Recognition of a DUF6809 family protein by a helical minibinder

The surface covered by the binder, on a DUF6809 family protein from Lachnospiraceae, ran along a helical stretch that was acidic and polar at one end and rich in phenylalanine and methionine at the other. It also took in loop and helix residues nearer the target's N-terminus. The binder was an 88-residue chain of three helices.

Target sequence: MSQILKDLYYGNISPCEKSFDRNSEYGKELKTVSETEEKLLSLLNDAEKELLQTFSDAHGNMSRIAISDGFVDGFCLGMQIAIDVMEKNH

Starting binder sequence: SLEERRRRRERNAIEEVERTFSYLEDYLRKNLPPDVAEKAIRILRREKRKVIKAIRRARGNQYEILYILKNAASFSFFFILLLILLSS

Predicted complex (target, then binder):
């Protein structure tokens, strides 16, 4: 068994958890989005603030659902392919 | 309030992770031999706990949570498949 497989099995690598780098390209865009949204909330009246918050929440929910759907679909398809490959190579 | 929205985002994300990983565990049990499935599920559950912990550290920041979910979806899939292929 290779060292990388041992590391995965014993938890020395964490495929699902990646450190978030605030200095990365993504981190810089996150900062811009966060600061801009905060400024809009401070400038808007209650009705406009509610619209912004509803838009932001709906957009975030759409993204979360798309990620979950893609995760399940990709996982299941990848497993079907892996099983098929293993059957051909036995 | 903003705090209520942050708590809701965190709760929704954790509930989605729990639901998604439970579906994947069931899929593994149905489609793999029991000994292989249990090895894969042990790894999957360990990674799930780390993802949930990361979501809590994001403190309801929507874009940090989405980044965490995207990375979990992209990386765990490949490593779990590799383990299953090599353990058979």
């Amino acid at each position: 068994m290779s060292q990388i497989l041992k590391d995965l099995y014993y938890g020395n690598i964490s495929p699902c958890e990646k450190s978030f780098d605030r200095n990365s390209e993504y981190g810089k865009e996150l900062k811009t989005v966060s600061e801009t949204e905060e400024k809009l909330l401070s400038l808007l009246n209650d009705a406009e603030k509610e619209l912004l918050q509803t838009f932001s929440d709906a957009h975030g929910n759409m993204s979360r659902i798309a990620i979950s759907d893609g995760f399940v679909d990709g996982f299941c398809l990848g497993m079907q392919i892996a099983i098929d490959v293993m059957e051909k190579n036995h | 309030s903003l705090e209520e929205r942050r708590r809701r985002r965190e709760r929704n994300a954790i509930e989605e992770v729990e639901r998604t990983f439970s579906y994947l565990e069931d899929y593994l049990r149905k489609n793999l031999p029991p000994d292989v499935a249990e090895k894969a599920i042990r790894i999957l559950r360990r990674e799930k706990r780390k993802v949930i912990k990361a979501i809590r550290r994001a403190r309801g920041n929507q874009y940090e949570i989405l980044y965490i979910l995207k990375n979990a979806a992209s990386f765990s899939f490949f490593f779990i498949l590799l383990l299953i292929l090599l353990s058979s």

All structures and binding changes described here were computational predictions, not experimental observations. Each step introduced mutations into the baseline, the best binder design up to that point.

1. With Thr20Asp + Tyr23Glu + Leu24Ala, the binder was predicted to hold the target less avidly. In helix 1, Asp20 kept threonine's hydrogen bond to target Ser68 and Glu23 still lay against target Val72, while Ala24 retained target Phe75 but no longer reached Phe71. Placing carboxylates beside this nonpolar patch was a plausible cost, though the smaller side chain at 24 may have contributed.

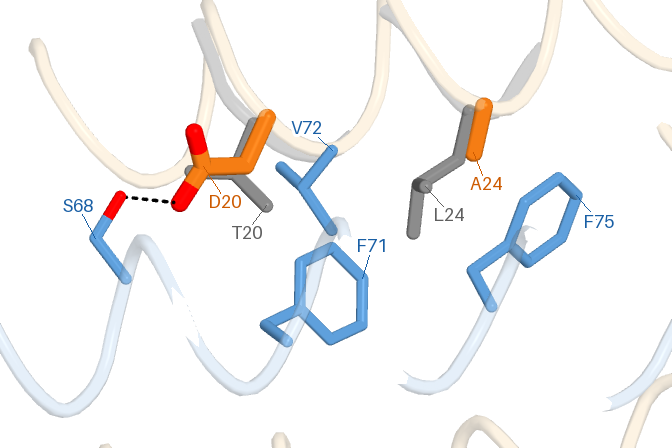
Thr20Asp and Leu24Ala beside target Ser68, Phe71, Val72 and Phe75, with old side chains gray, new ones orange and target residues blue. Dashes in these pictures mark polar contacts in a single prediction; the discussion ignores those that don't recur across predictions.

2. Tyr27Phe + Tyr67His + Ser76Tyr was expected to weaken binding greatly, and no reliable complex emerged. Binder Tyr27 had hydrogen-bonded to the backbone of target Cys76, binder Tyr67 had rested on target Phe20 and Tyr26, and binder Ser76 had grazed target Pro15 and Phe71. A missing hydroxyl, poorer aromatic packing or crowding at 76 could each have been responsible.

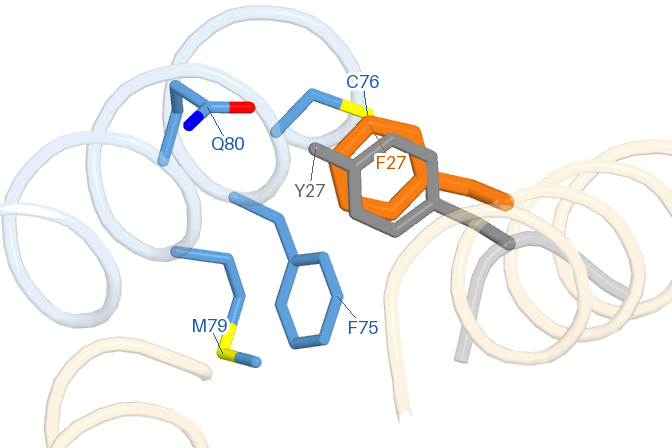
Tyr27Phe with target Phe75, Cys76, Met79 and Gln80.

3. The Glu47Asn + Leu85Glu variant was predicted to associate about as readily as the baseline, and was not kept. In helix 2, Asn47 gave up glutamate's contacts with target Ser14, Pro15 and Cys16, including a backbone hydrogen bond. In helix 3, Glu85 met target Leu5, where leucine had lacked a steady partner. Either these changes offset each other or neither mattered much.

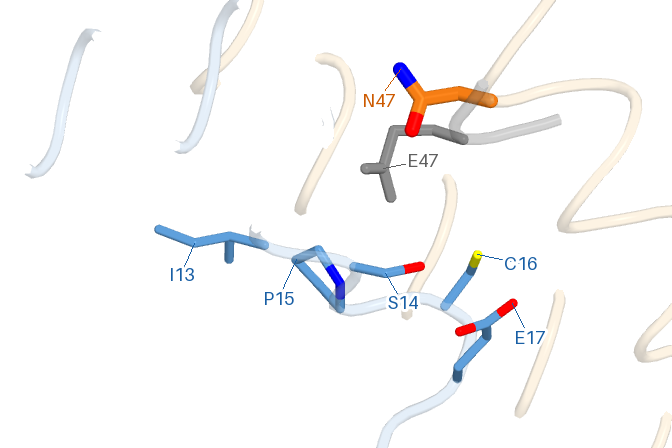
Glu47Asn with the target segment from Ile13 to Glu17.

4. The Ala13Tyr + Tyr67Phe + Leu69Arg variant was modelled as a worse binder than the baseline. Binder Tyr13 made fuller contact with target Arg64 than alanine had, and binder Phe67 kept its aromatic partners. Binder Arg69, however, lost leucine's packing against target Arg64 and Ile67. Trading that nonpolar contact for a positive charge near an arginine seemed the likeliest cause.

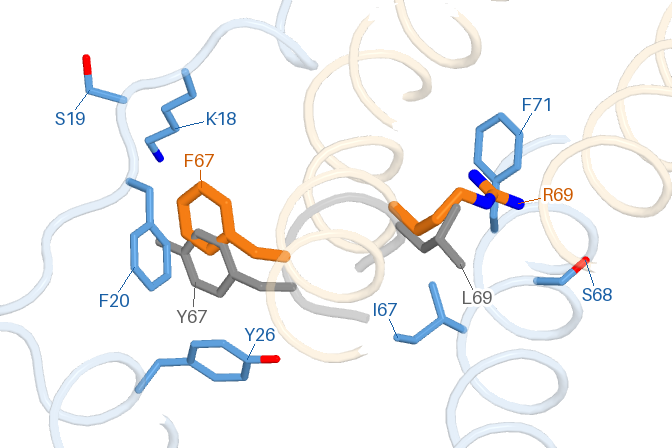
Tyr67Phe and Leu69Arg with target Phe20, Tyr26, Ile67 and Phe71.

5. With Leu24Ala + Gln62Lys, the binder was predicted to bind much as before, and the baseline stood. Binder Ala24 again lost target Phe71. Early in helix 3, Lys62 preserved glutamine's hydrogen bonds to target Ser56 and also bonded to target His59. This suggested that the acidic residues had caused the decline in step 1, unless lysine was masking a cost of alanine here.

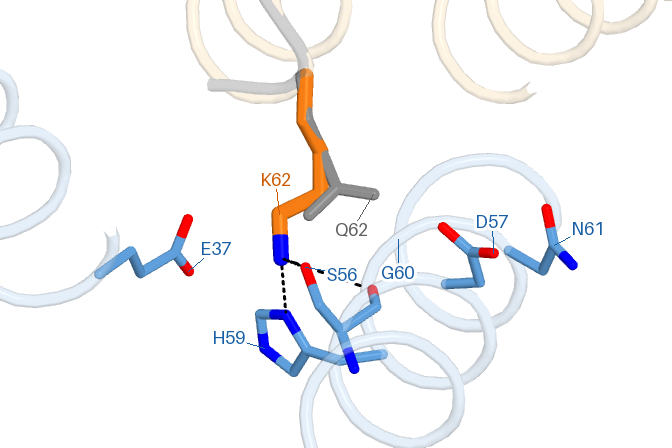
Gln62Lys with target Glu37, Ser56, His59 and Gly60.

6. Leu66Ala + Ser76Leu was expected to weaken binding sharply, and the binder could not be placed with confidence. In helix 3, Leu66 had covered target Ser63 and Arg64, which a methyl group would struggle to do. Enlarging binder Ser76 also accompanied a large loss in step 2, hinting at limited room near target Phe71, although neither step isolated that position.

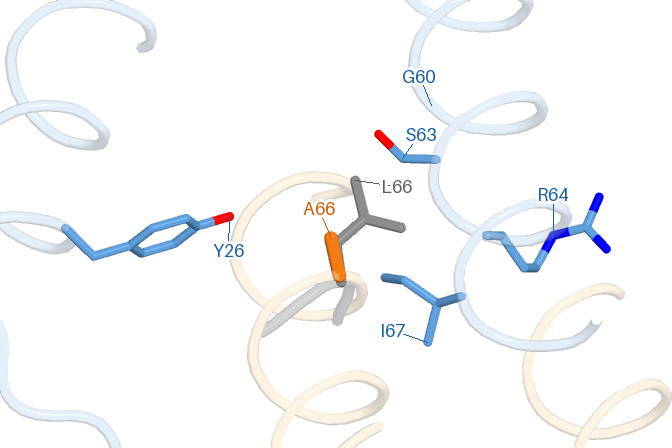
Leu66Ala with target Tyr26, Ser63, Arg64 and Ile67.

7. The Leu69Ile + Ala73Gln variant was computed to associate less readily than the baseline, and its bound arrangement was uncertain. Binder Ala73 had sat directly against target Phe71, a setting that probably suited a methyl group better than a long polar amide. Isoleucine, branched close to the backbone, may also have fitted target Arg64 and Ile67 less well than leucine.

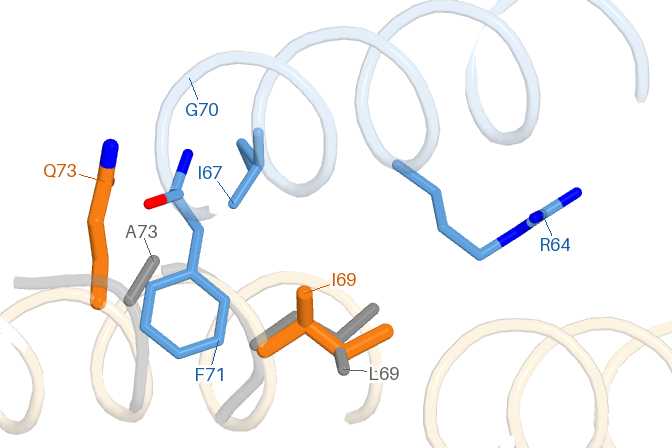
Leu69Ile and Ala73Gln with target Arg64, Ile67, Gly70 and Phe71.

8. The Leu69Lys + Ile84Val variant was, by prediction, a poorer binder than the baseline, with no dependable structure to inspect. Binder Ile84 had made no lasting contact, so suspicion fell on position 69. Like arginine in step 4, lysine put a positive charge where leucine had lain against target Arg64 and Ile67.

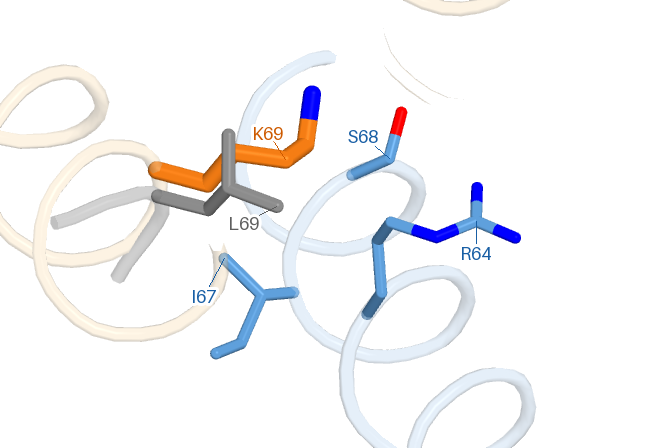
Leu69Lys with target Arg64, Ile67 and Ser68.

9. With Tyr63Leu + Ala72Val + Ala73Asn, the binder was predicted to bind far less avidly, and its position on the target was unresolved. Binder Tyr63 had covered target Leu30 and Val33, while the alanines had faced target Cys16 and Phe71. Larger side chains at 72 and 73 may have held helix 3 away from the surface, but loss of the ring at 63 could also have mattered.

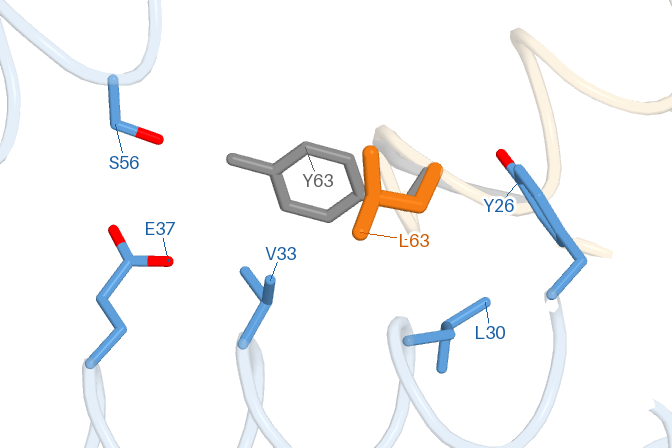
Tyr63Leu with target Tyr26, Leu30, Val33 and Glu37.

10. Tyr23Ile + Gln62Lys + Leu86Ile was expected to improve binding, and the variant became the baseline. Binder Ile23 kept the contact with target Val72, and binder Lys62 kept those with target Ser56 and Gly60. The new contacts lay at the end of helix 3, where Ile86 reached target Tyr9 and the unchanged Ile84 met target Met86. This wider hydrophobic coverage may have explained the gain, though no single mutation could be credited.

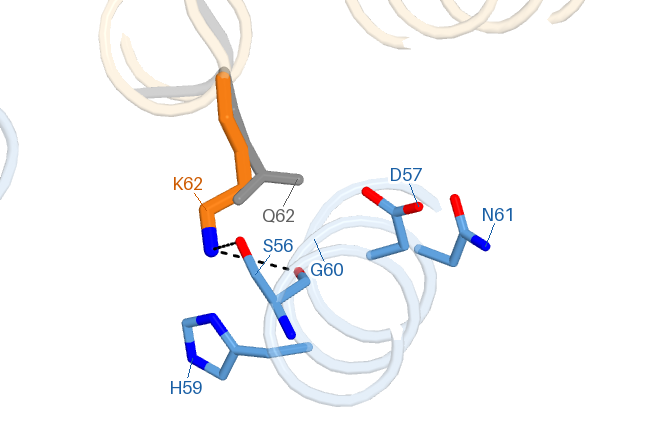
Gln62Lys with target Ser56, Asp57, His59 and Gly60.

11. The Ala13Gln + Lys50Gly variant was predicted to associate less readily than the new baseline. Binder Gln13, like alanine, only brushed target Arg64. Binder Lys50, which in the starting design had hydrogen-bonded to target Ser14 and lain against target Glu17, gave way to a residue that scarcely reached this segment. Glycine probably cost both that contact and some stability in helix 2.

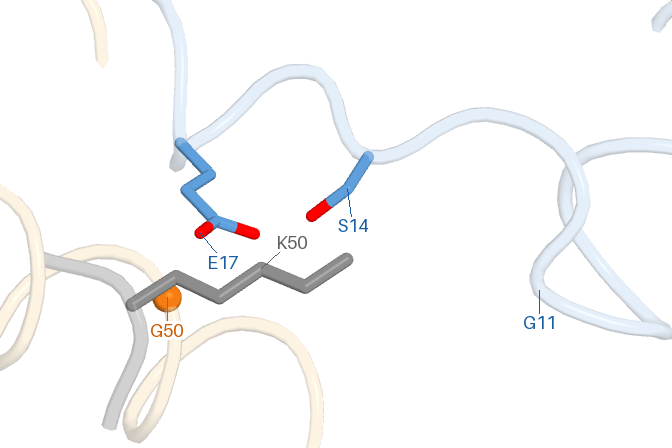
Lys50Gly with target Gly11, Ser14 and Glu17.

12. The Asn61Phe + Tyr63Arg variant was computed to be a worse binder than the baseline. In the binder loop, Phe61 found no steady partner where asparagine had skimmed the surface. Binder Arg63 still touched target Leu30, but lacked tyrosine's contact with target Val33 and came close to target Arg22. Repulsion and poorer packing apparently outweighed a new salt bridge from binder Lys62 to target Glu37.

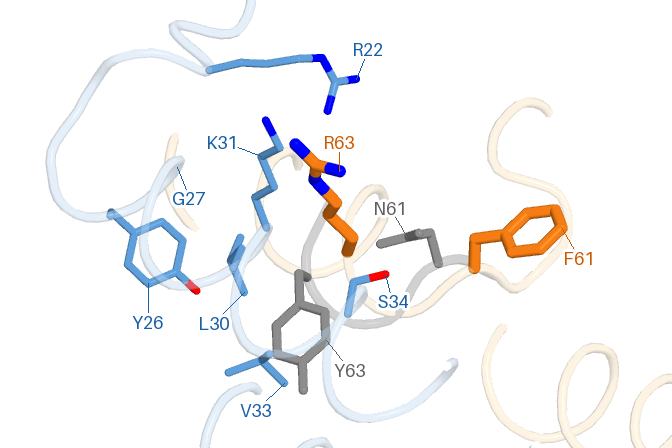
Tyr63Arg and Asn61Phe with target Arg22, Leu30, Lys31 and Val33.

13. With Phe21Tyr + Lys70Glu, the binder was predicted to bind more avidly, and both mutations were carried forward. Binder Tyr21 preserved the aromatic contact with target Phe71, and binder Glu70 settled against target Ile67, which lysine had hardly reached. Elsewhere, binder Tyr63 gained a hydrogen bond to target Glu37, while binder Leu32 lost target Met79. Closer seating of helix 3 was possible, but these mixed changes did not clearly explain the gain.

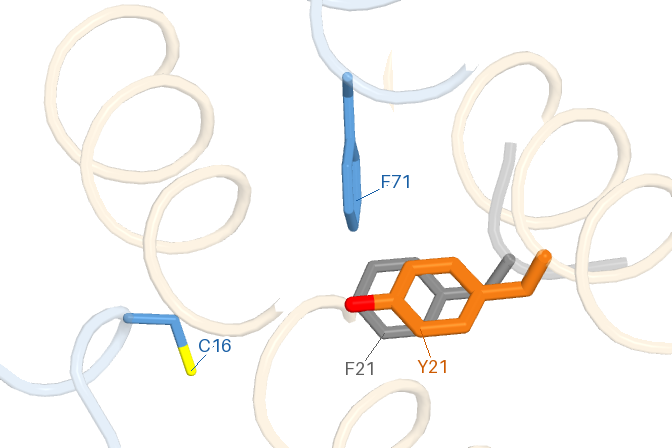
Phe21Tyr with target Cys16 and Phe71.

14. Arg5Ser + Ala73Trp was expected to weaken binding greatly. In helix 1, Arg5 had formed salt bridges with target Glu50 and Asp57, whereas serine offered only a hydrogen bond to target Gln53. Binder Trp73 touched target Gly70 as well as Phe71, but placed a large ring where a methyl group had sufficed. Lost charge pairing and crowding probably both contributed.

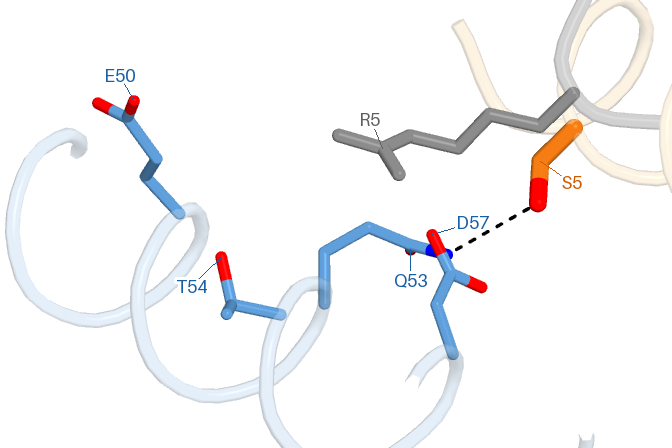
Arg5Ser with target Glu50, Gln53 and Asp57.

15. The Asn12Trp + Asn71Asp variant was modelled as associating less readily than the baseline. Binder Trp12 turned a glancing contact with target Asn61 into a firmer one, but binder Asp71 largely lost asparagine's packing against target Pro15 and Lys18. The carboxylate formed no salt bridge with that lysine, so the neutral amide may have been the better fit.

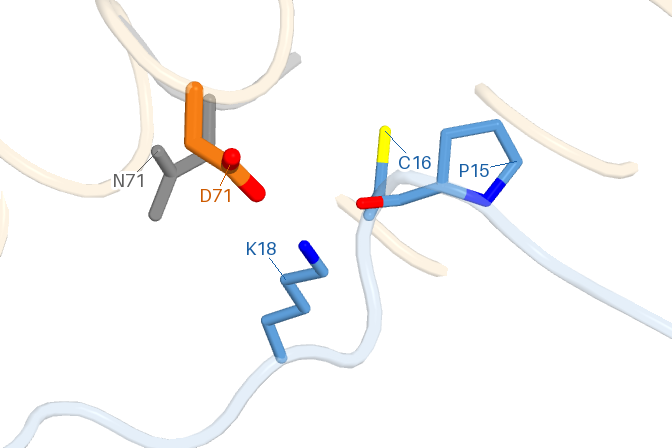
Asn71Asp with target Pro15, Cys16 and Lys18.

16. The Ala72Asn + Ala73Trp variant was predicted to be a worse binder than the baseline. Binder Asn72 pressed on target Phe71, which alanine had only grazed, and binder Trp73 spread over target Gly70, Phe71 and Gly74. Meanwhile, binder Glu16 and Thr20 lost their hydrogen bonds to target Ser68. Added bulk on helix 3 seemed to gain local contact at the expense of helix 1.

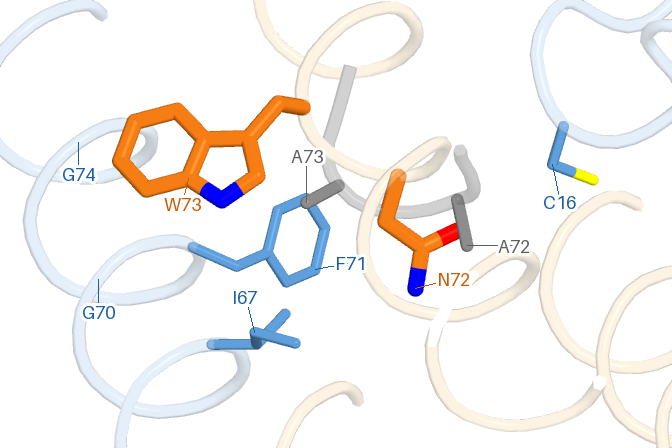
Ala73Trp and Ala72Asn with target Cys16, Gly70, Phe71 and Gly74.

17. With Ile80Pro + Leu83Val, the binder was computed to bind more avidly, and this variant became the baseline. Both smaller residues kept their predecessors' partners, target Gly78 and Met79 for proline and target Met79 for valine. Binder Leu32 regained contact with target Met79 and Ile83. Less bulk late in helix 3 may have allowed a closer approach, despite proline's tendency to disturb helices, but the mutations were not tested apart.

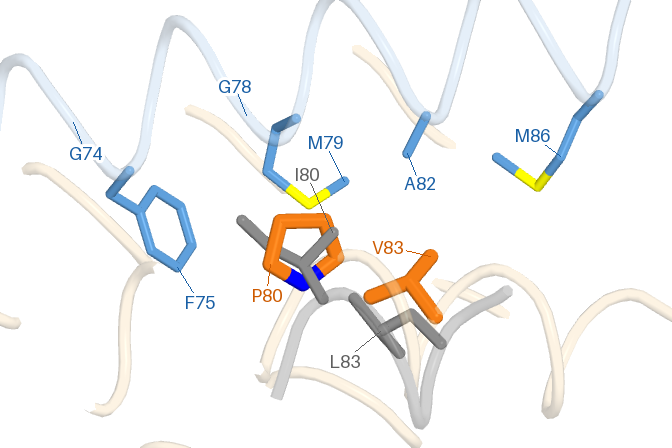
Ile80Pro and Leu83Val with target Phe75, Gly78, Met79 and Ala82.

18. Leu69Gly + Ala72Tyr was expected to weaken binding severely. Glycine removed leucine's packing against target Arg64 and Ile67 and probably loosened helix 3. Binder Tyr72 made fuller contact with target Cys16 and Phe71, yet binder Glu16 lost its hydrogen bond to target Ser68 and binder Lys62 parted from target His59. A cavity beside a new bulge may have shifted the wider interface.

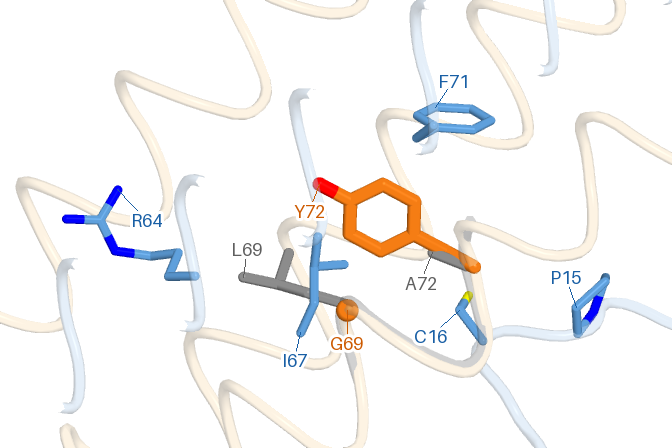
Ala72Tyr and Leu69Gly with target Cys16, Arg64, Ile67 and Phe71.

19. The Leu24Asn + Leu66Trp + Ala73Met variant was predicted to associate far less readily than the baseline, and gave no trustworthy complex. Binder Leu24 had nestled among target Phe71, Val72 and Phe75, an unpromising place for an amide. The other mutations added bulk against target Ser63, Arg64 and Phe71. Any of them could have disrupted the fit.

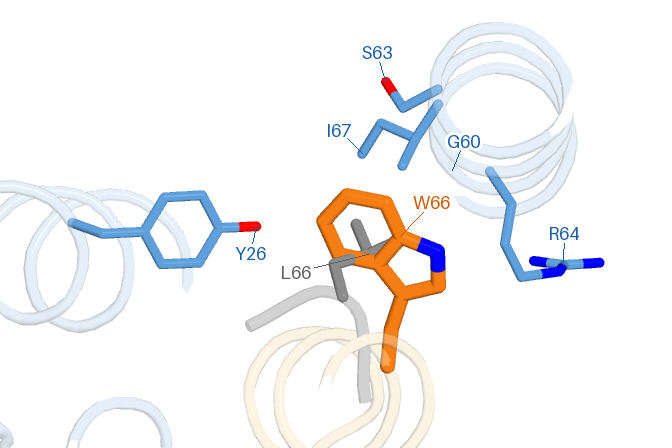
Leu66Trp with target Tyr26, Gly60, Ser63 and Arg64.

The best design overall came from step 17 and carried Phe21Tyr + Tyr23Ile + Gln62Lys + Lys70Glu + Ile80Pro + Leu83Val + Leu86Ile. It was predicted to bind far better than the starting design, with a confidently modelled interface.

Final binder sequence: SLEERRRRRERNAIEEVERTYSILEDYLRKNLPPDVAEKAIRILRREKRKVIKAIRRARGNKYEILYILENAASFSFFFPLLVILISS

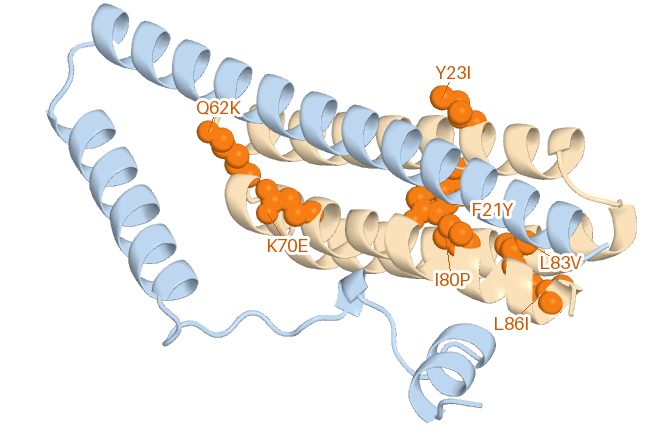
The whole final complex, with the target pale blue, the binder pale orange and side chains that differ from the start as orange spheres.

Taken together, the predictions favored a close nonpolar fit around target Phe71, Phe75 and Met79, supplied by binder Tyr21, Leu24, Tyr27 and Leu28. Along helix 3 they favored aromatic rings at 63 and 67, leucines at 66 and 69, and small residues at 72, 73 and 76. Compact Pro80 and Val83 continued this binder surface, and Ile86 extended it to target Tyr9.

At the polar margins, the favored design paired binder Arg5, Arg8 and Arg9 with the acidic patch around target Asp57, and binder Glu16 with target Arg64 and Ser68. Its Lys50 and Lys62 donated hydrogen bonds to the target backbone.

Because mutations always came in groups, each positional preference remained an inference. The predictions most consistently disfavored variants that replaced binder Leu69 or enlarged positions 72, 73 or 76, even when the larger side chain touched more of the target. More tentatively, they argued against resizing binder Leu66, removing Arg5, or introducing acids at 20 and 23, a positive charge at 63, or glycine within the contacting helices.